Designing a nanobody against a DUF4327 domain-containing protein

The target is a DUF4327 domain-containing protein from Nostocales.

Target sequence: MIQQVIHPMVKLQHNVQSLIESNIIKSDDKIWKIALLYGDEWQYWKQELLDFGFSTQDPIGDLLAVETWDDE

Starting nanobody: EVQLVESGGGLVQAGGSLRLSCAASGSYILSANLRWYRQAPGKQRELVASIAGNGRTLYVDSVKGRFTISRDNAENTLYLQMNSLKPEDTAVYYCWDREGEDSDIVYWGQGTQVTVSS

This is the structural model for those sequences.
Amino acid sequence: MIQQVIHPMVKLQHNVQSLIESNIIKSDDKIWKIALLYGDEWQYWKQELLDFGFSTQDPIGDLLAVETWDDE
Amino acid sequence: EVQLVESGGGLVQAGGSLRLSCAASGSYILSANLRWYRQAPGKQRELVASIAGNGRTLYVDSVKGRFTISRDNAENTLYLQMNSLKPEDTAVYYCWDREGEDSDIVYWGQGTQVTVSS
């Protein structure tokens, strides 16, 4: 049986895309703006972003440009 | 002042390959997180590939499987191997270096032109 597991970064991208579609954030906002919306969970997501080479100073659009996340 | 210098661009036929290099001027040591961006005429600069300090690589979907980002710490050089080139890959390619893990200090190269003819 194959259990389908969504990569954590894909889940983050889906949530961020929903916020853009609701006009809460924009793609040219810096990633730290997401922290203002995530509260206690932000430290987990910040560490995941740093592990992939992102910074809280990167534009959200760069995060959304990645369509495949490999843990290799 | 830090200067990043790209090289290896040129004119190539579709299906061809190019290898881009990026080196830093002077004594600057390239940081842990490095990227390639590109900008086609009339378009915004877009992410192409990144390599993180732990060795993880990321690619945008349009180049995945065709491009390979790598670095050589002994040579203090960042590379982009571009295979199976397409006319839509035509752009100026820029290397990018963030000084520090979570800094707002970023260095850009001057760019190297890649032109892919059909």

All structures and binding effects here are computed estimates that experiments would have to confirm.

The first variant puts glutamate in place of Gly100 in the nanobody's CDR3, and its predicted affinity is retained. Neither residue makes a lasting contact with the target, so the new charge apparently has little to act on. The starting design remains the baseline.

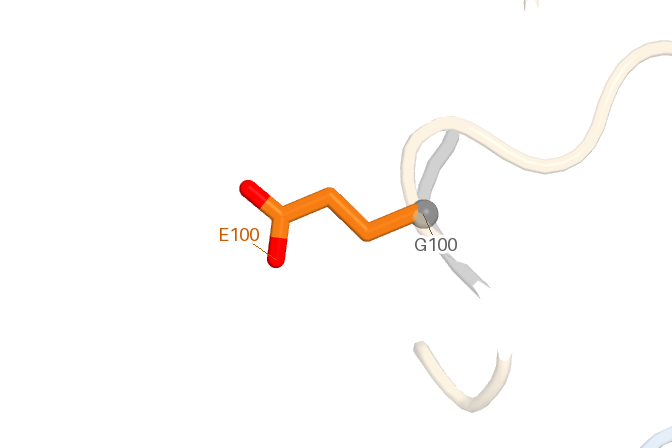
Glutamate (orange) in place of Gly100 (gray), with no target residue, otherwise blue, near enough to draw. In every panel, a dashed line is a polar contact in that particular model; the text goes by what most predictions agree on, which may be fewer bonds.

With isoleucine in place of Ser50 in CDR2, modelled binding is about unchanged. The serine only grazes target Phe52, whereas isoleucine rests against target Phe54. Nanobody Leu47 gains a contact with target Asp62, but nanobody Asp104 leaves target Gln57. The changes may offset each other, and the serine stays.

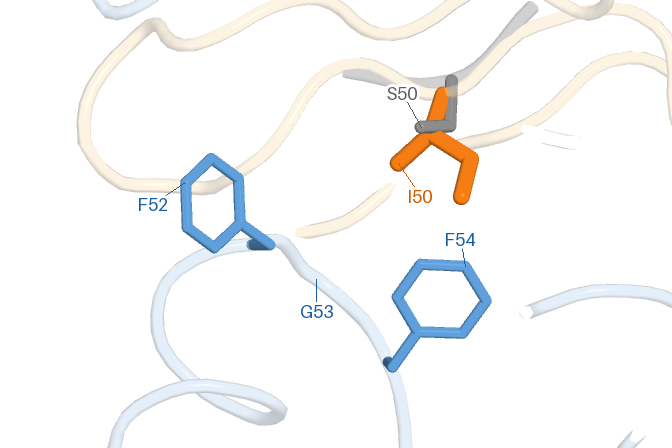
Isoleucine in place of Ser50, beside target Phe52, Gly53 and Phe54.

For leucine in place of Asp102 in CDR3, the computed binding outlook is negative. The aspartate forms a salt bridge with target Lys46, hydrogen-bonds to target Ser55 and Thr56, including the latter's backbone, and touches target Leu50. The variant cannot be placed reliably on the target, plausibly because leucine, though similar in size, can make none of those polar bonds.

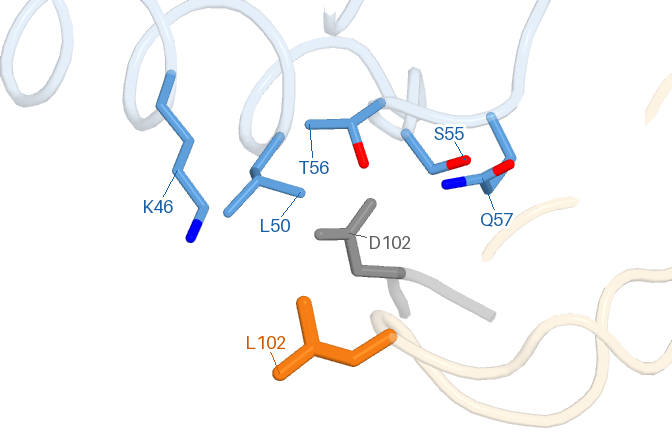
Leucine in place of Asp102, with target Lys46, Leu50, Ser55 and Thr56.

With histidine in place of Arg35 in CDR1, engagement with the target is predicted to fade sharply. The arginine pairs with target Asp58 and Asp62 and hydrogen-bonds to the backbone of target Gly53. No convincing complex emerges with histidine, which is shorter and mostly neutral, and so probably cannot serve this acidic patch.

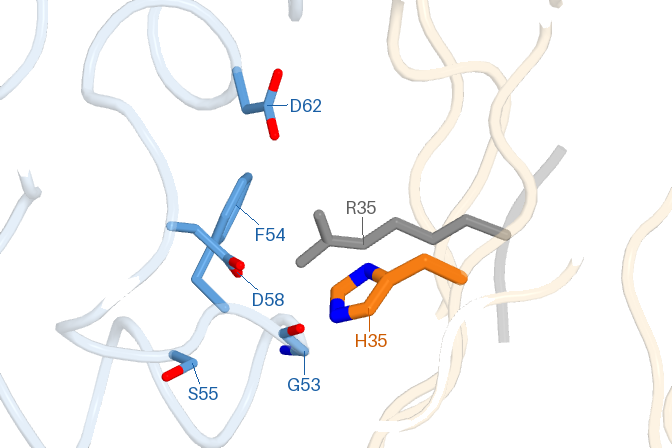
Histidine in place of Arg35, with target Gly53, Asp58 and Asp62.

Tyrosine in place of Ala52 in CDR2 leaves predicted affinity greatly diminished. The alanine's methyl group sits directly against target Phe52. The variant has no dependable bound structure to inspect, but the likely trouble is a large ring forced into a space that suits a methyl.

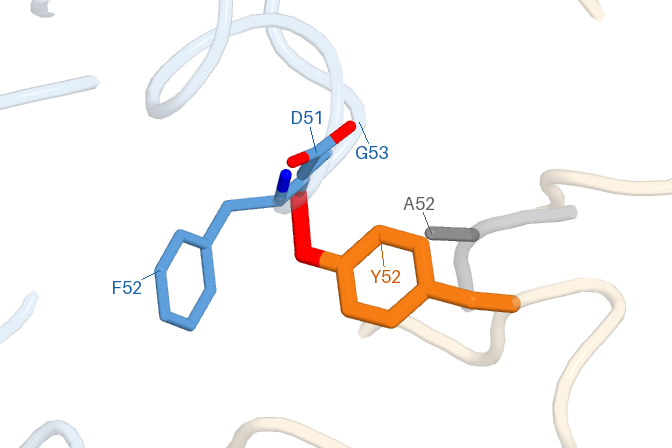
Tyrosine in place of Ala52, near target Asp51, Phe52 and Gly53.

In binding terms, glutamine in place of Asn54 in CDR2 is expected to change little. The asparagine hydrogen-bonds to the backbone of target Asp51, while the longer glutamine finds no regular partner. Backbone hydrogen bonds appear elsewhere, from nanobody Thr57 to target Asp70 and from nanobody Tyr59 to target Glu67 and Thr68, and may compensate. The baseline keeps its asparagine.

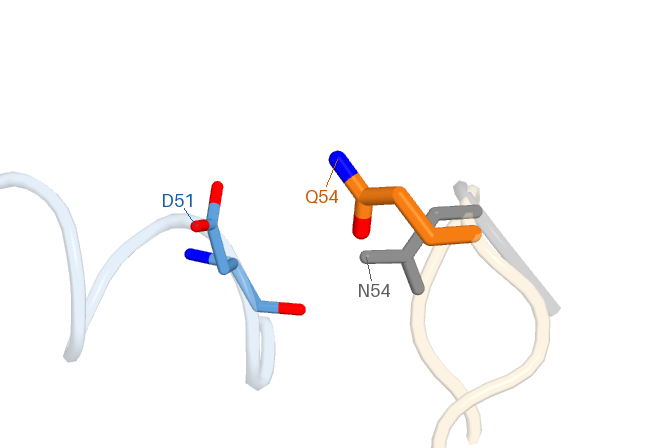
Glutamine in place of Asn54, beside target Asp51.

Serine in place of Arg98 in CDR3 has an unfavorable predicted binding outlook. The arginine lies against target Ser55 and forms a salt bridge with target Asp58, the same carboxylate that nanobody Arg35 uses. With serine the binding mode becomes uncertain, presumably for want of both reach and positive charge.

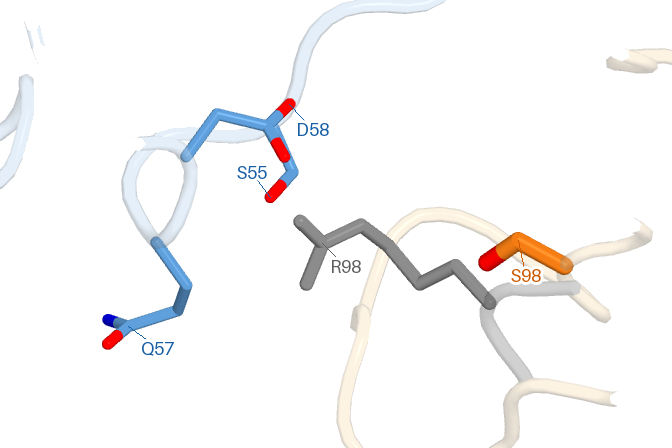
Serine in place of Arg98, with target Ser55, Gln57 and Asp58.

With threonine in place of Asp104 in CDR3, modelled engagement strengthens, and this variant becomes the baseline. Both residues lean on target Gln57, so the local contact does not explain the gain. Farther off, nanobody Leu47 meets target Asp62, and nanobody Arg56 pairs with target Glu48 and settles against target Asp51. In exchange, nanobody Lys64 leaves target Thr68, and nanobody Asp102 loses its salt bridge to target Lys46.

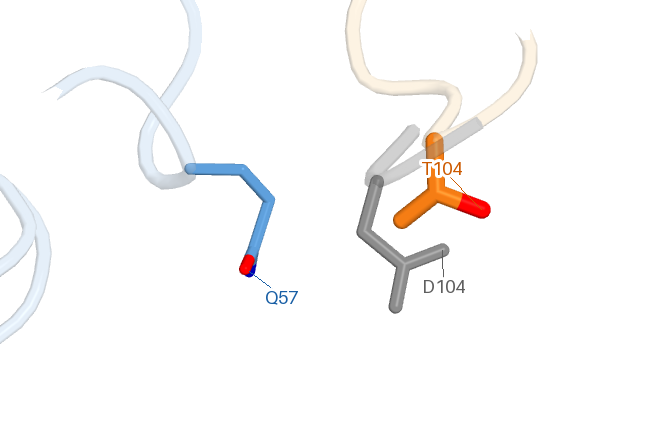
Threonine in place of Asp104, beside target Gln57.

The next variant combines proline in place of Arg56 and methionine in place of Leu58, both in CDR2, with alanine in place of Arg98. Predicted affinity falls far below the baseline, and no trustworthy complex results. In the baseline, Arg56 pairs with target Glu48 and Asp51, Leu58 lies against target Phe52, Phe54, Val66 and Trp69, and Arg98 pairs with target Asp58. Removing both arginines from an acidic interface is a plausible cause, though the blame cannot be divided among the substitutions.

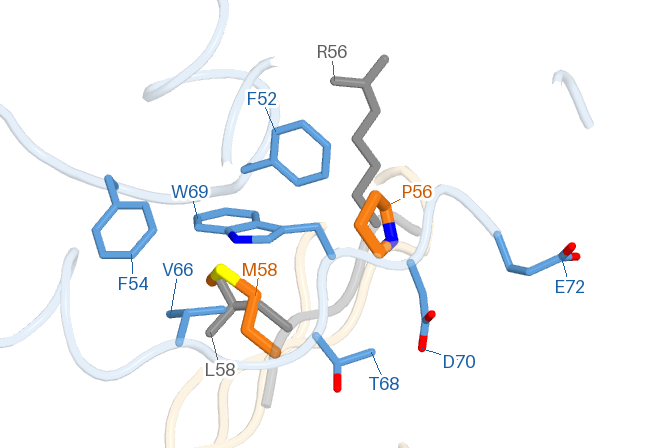
Methionine in place of Leu58 and proline in place of Arg56, with target Phe52, Phe54, Val66 and Trp69.

Another variant carries lysine in place of Arg35, methionine in place of Leu58 and tryptophan in place of Tyr59. Computed binding is severely impaired, and the nanobody's placement is unresolved. Tyr59, in CDR2, normally makes backbone hydrogen bonds with target Glu67 and Thr68, which a bulkier ring could disturb. Lysine keeps the charge of Arg35 but lacks its broad hydrogen-bonding head, and methionine changes the shape facing the target's hydrophobic patch. Any of these could contribute.

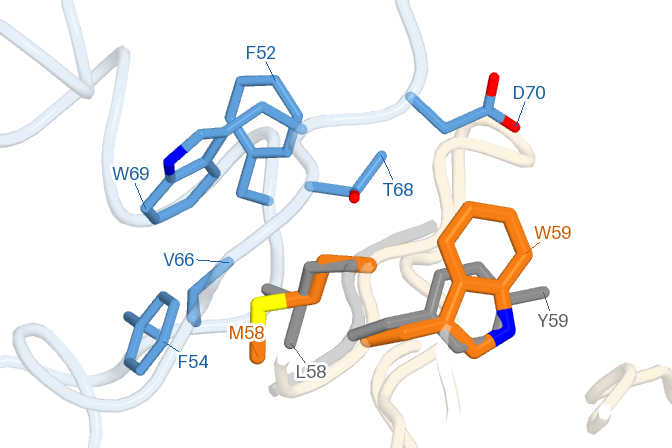
Methionine in place of Leu58 and tryptophan in place of Tyr59, with target Phe52, Phe54, Val66, Thr68 and Trp69.

For alanine in place of Leu58, the predicted binding outlook is positive, and the substitution joins Thr104 in the baseline. Alanine still touches target Val66 and Trp69 but no longer reaches target Phe52 or Phe54. Nanobody Arg56 also loses its salt bridge to target Glu48, and nanobody Lys64 its packing against target Glu67. These losses do not account for an improvement; perhaps the smaller side chain lets CDR2 sit more comfortably.

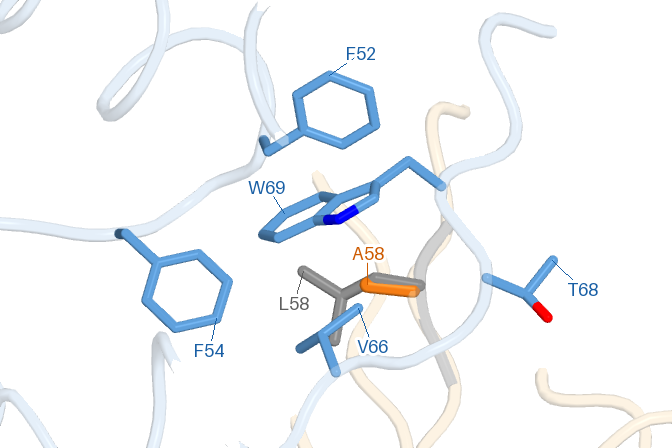
Alanine in place of Leu58, with target Phe52, Phe54, Val66 and Trp69.

With threonine in place of Ile29 in CDR1, glutamate in place of Gly100 and proline in place of Thr104, engagement is predicted to intensify, and all three pass into the baseline. Positions 29 and 100 have no persistent target contact before or after, and proline rests on target Gln57 as threonine did. An effect on loop shape is conceivable, but the contacts offer no explanation and no single substitution can take the credit.

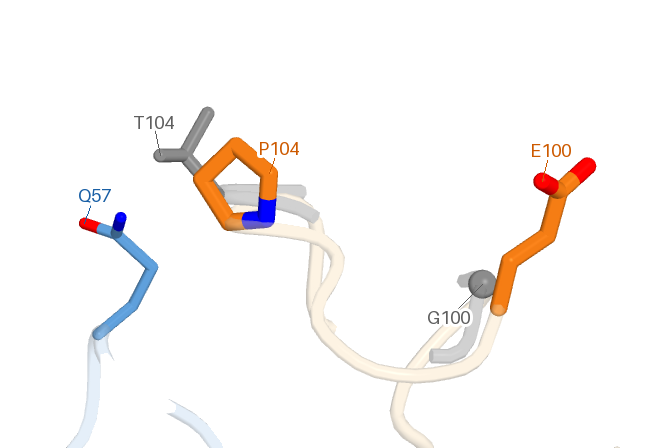
Proline in place of Thr104 and glutamate in place of Gly100, with target Gln57.

Phenylalanine in place of Leu30 in CDR1 diminishes predicted affinity. Neither side chain holds onto the target, yet nanobody Arg56 loses its packing and salt bridge with target Asp51, and nanobody Lys64 its salt bridge with target Glu67. The larger ring may act indirectly, by shifting how the loops are presented.

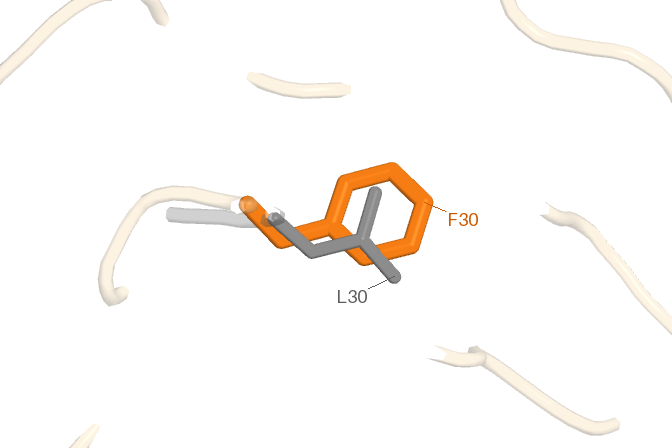
Phenylalanine in place of Leu30, with no target residue close enough to show.

Binding is computed to be essentially unchanged with aspartate in place of Pro104, so the proline stays. Both contact target Gln57. Since this restores the starting residue at no evident cost, neither proline's rigidity nor the absence of a negative charge seems essential in this background.

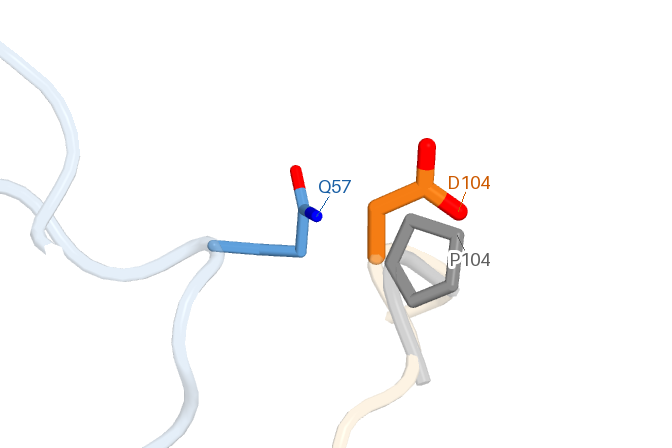
Aspartate in place of Pro104, beside target Gln57.

Arginine in place of Pro104 has a strongly negative predicted binding outlook. The contact with target Gln57 disappears, and other CDR3 contacts go with it: Arg98 no longer lies against target Ser55, Glu101 leaves target Leu50, and Asp102 loses its salt bridge to target Lys46. A long, positive side chain here appears to unsettle the loop.

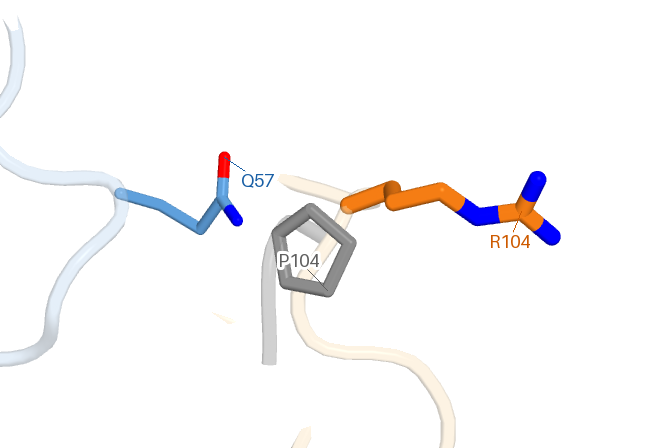
Arginine in place of Pro104, with target Gln57.

With tyrosine in place of Trp96, tyrosine in place of Arg98 and phenylalanine in place of Asp102, all in CDR3, modelled engagement fades steeply. Position 96 only brushes target Asp58 either way. Tyr98 keeps the hydrogen bond and packing with target Ser55 but not the salt bridge to target Asp58, and Phe102 trades the aspartate's whole network for a glancing contact with target Lys46. Nanobody Arg35 and Pro104 also come away from target Phe54 and Gln57, respectively. The lost charge pairs are likely contributors, in keeping with the single substitutions at 98 and 102.

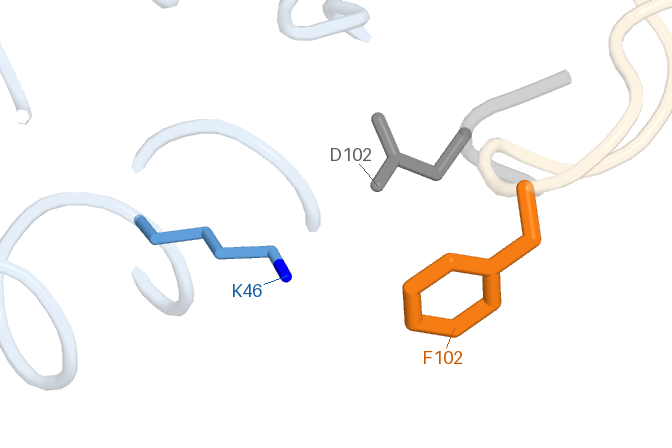
Phenylalanine in place of Asp102 near target Lys46, with the old nanobody laid onto the new pose.

Tyrosine in place of Glu101 in CDR3 lowers predicted affinity relative to the baseline. The ring still meets target Leu50, but neighboring nanobody Asp102 loses its contacts with target Lys46 and Leu50, and nanobody Pro104 leaves target Gln57. The extra bulk probably displaces its neighbors.

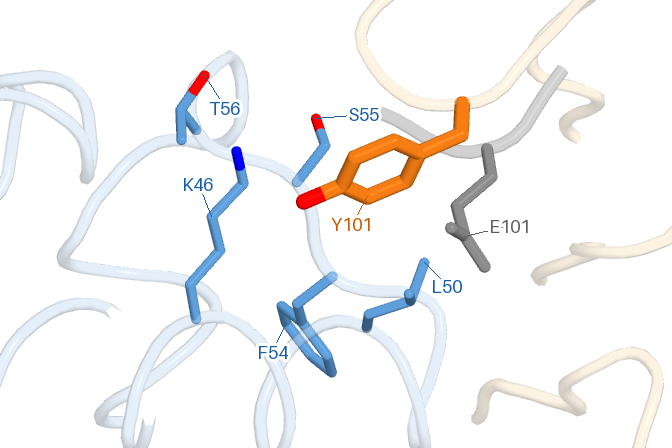
Tyrosine in place of Glu101, with target Lys46, Leu50, Ser55 and Thr56.

The best design overall has threonine in place of Ile29, alanine in place of Leu58, glutamate in place of Gly100 and proline in place of Asp104. It is predicted to bind far better than the starting nanobody, although confidence in its modelled interface is only moderate.

Final nanobody: EVQLVESGGGLVQAGGSLRLSCAASGSYTLSANLRWYRQAPGKQRELVASIAGNGRTAYVDSVKGRFTISRDNAENTLYLQMNSLKPEDTAVYYCWDREEEDSPIVYWGQGTQVTVSS

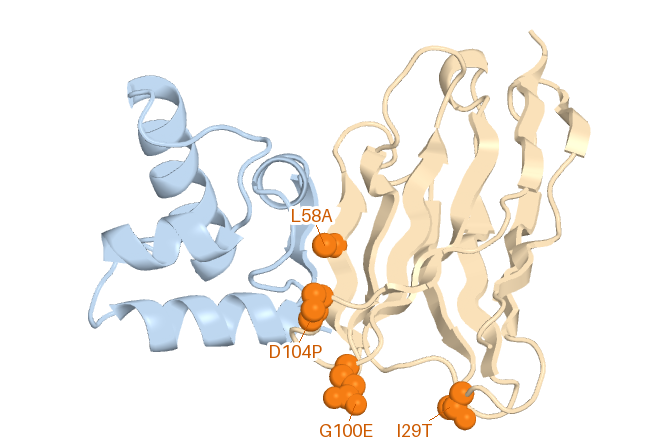
The final complex, with the target pale blue, the nanobody pale orange and side chains that differ from the start as orange spheres.

Against this target, the predictions favor a binder that supplies well-placed charges. Arginines at nanobody positions 35 and 98 meet target Asp58, and aspartate at 102 engages target Lys46, Ser55 and Thr56. In CDR2, Arg56 pairs with target Asp51 and Asp71, while Thr57 and Tyr59 bond to the backbone of the target strand from Glu67 to Asp70, though none of these three is tested alone. Facing the target's hydrophobic patch, small side chains are favored, with alanine preferred to tyrosine at nanobody position 52 and to leucine at 58. Position 104 suits a compact residue against target Gln57, whether proline, threonine or aspartate. The predictions argue against stripping the charges from nanobody positions 35, 98 or 102, putting arginine at 104, or adding aromatic bulk at 30, 52 or 101.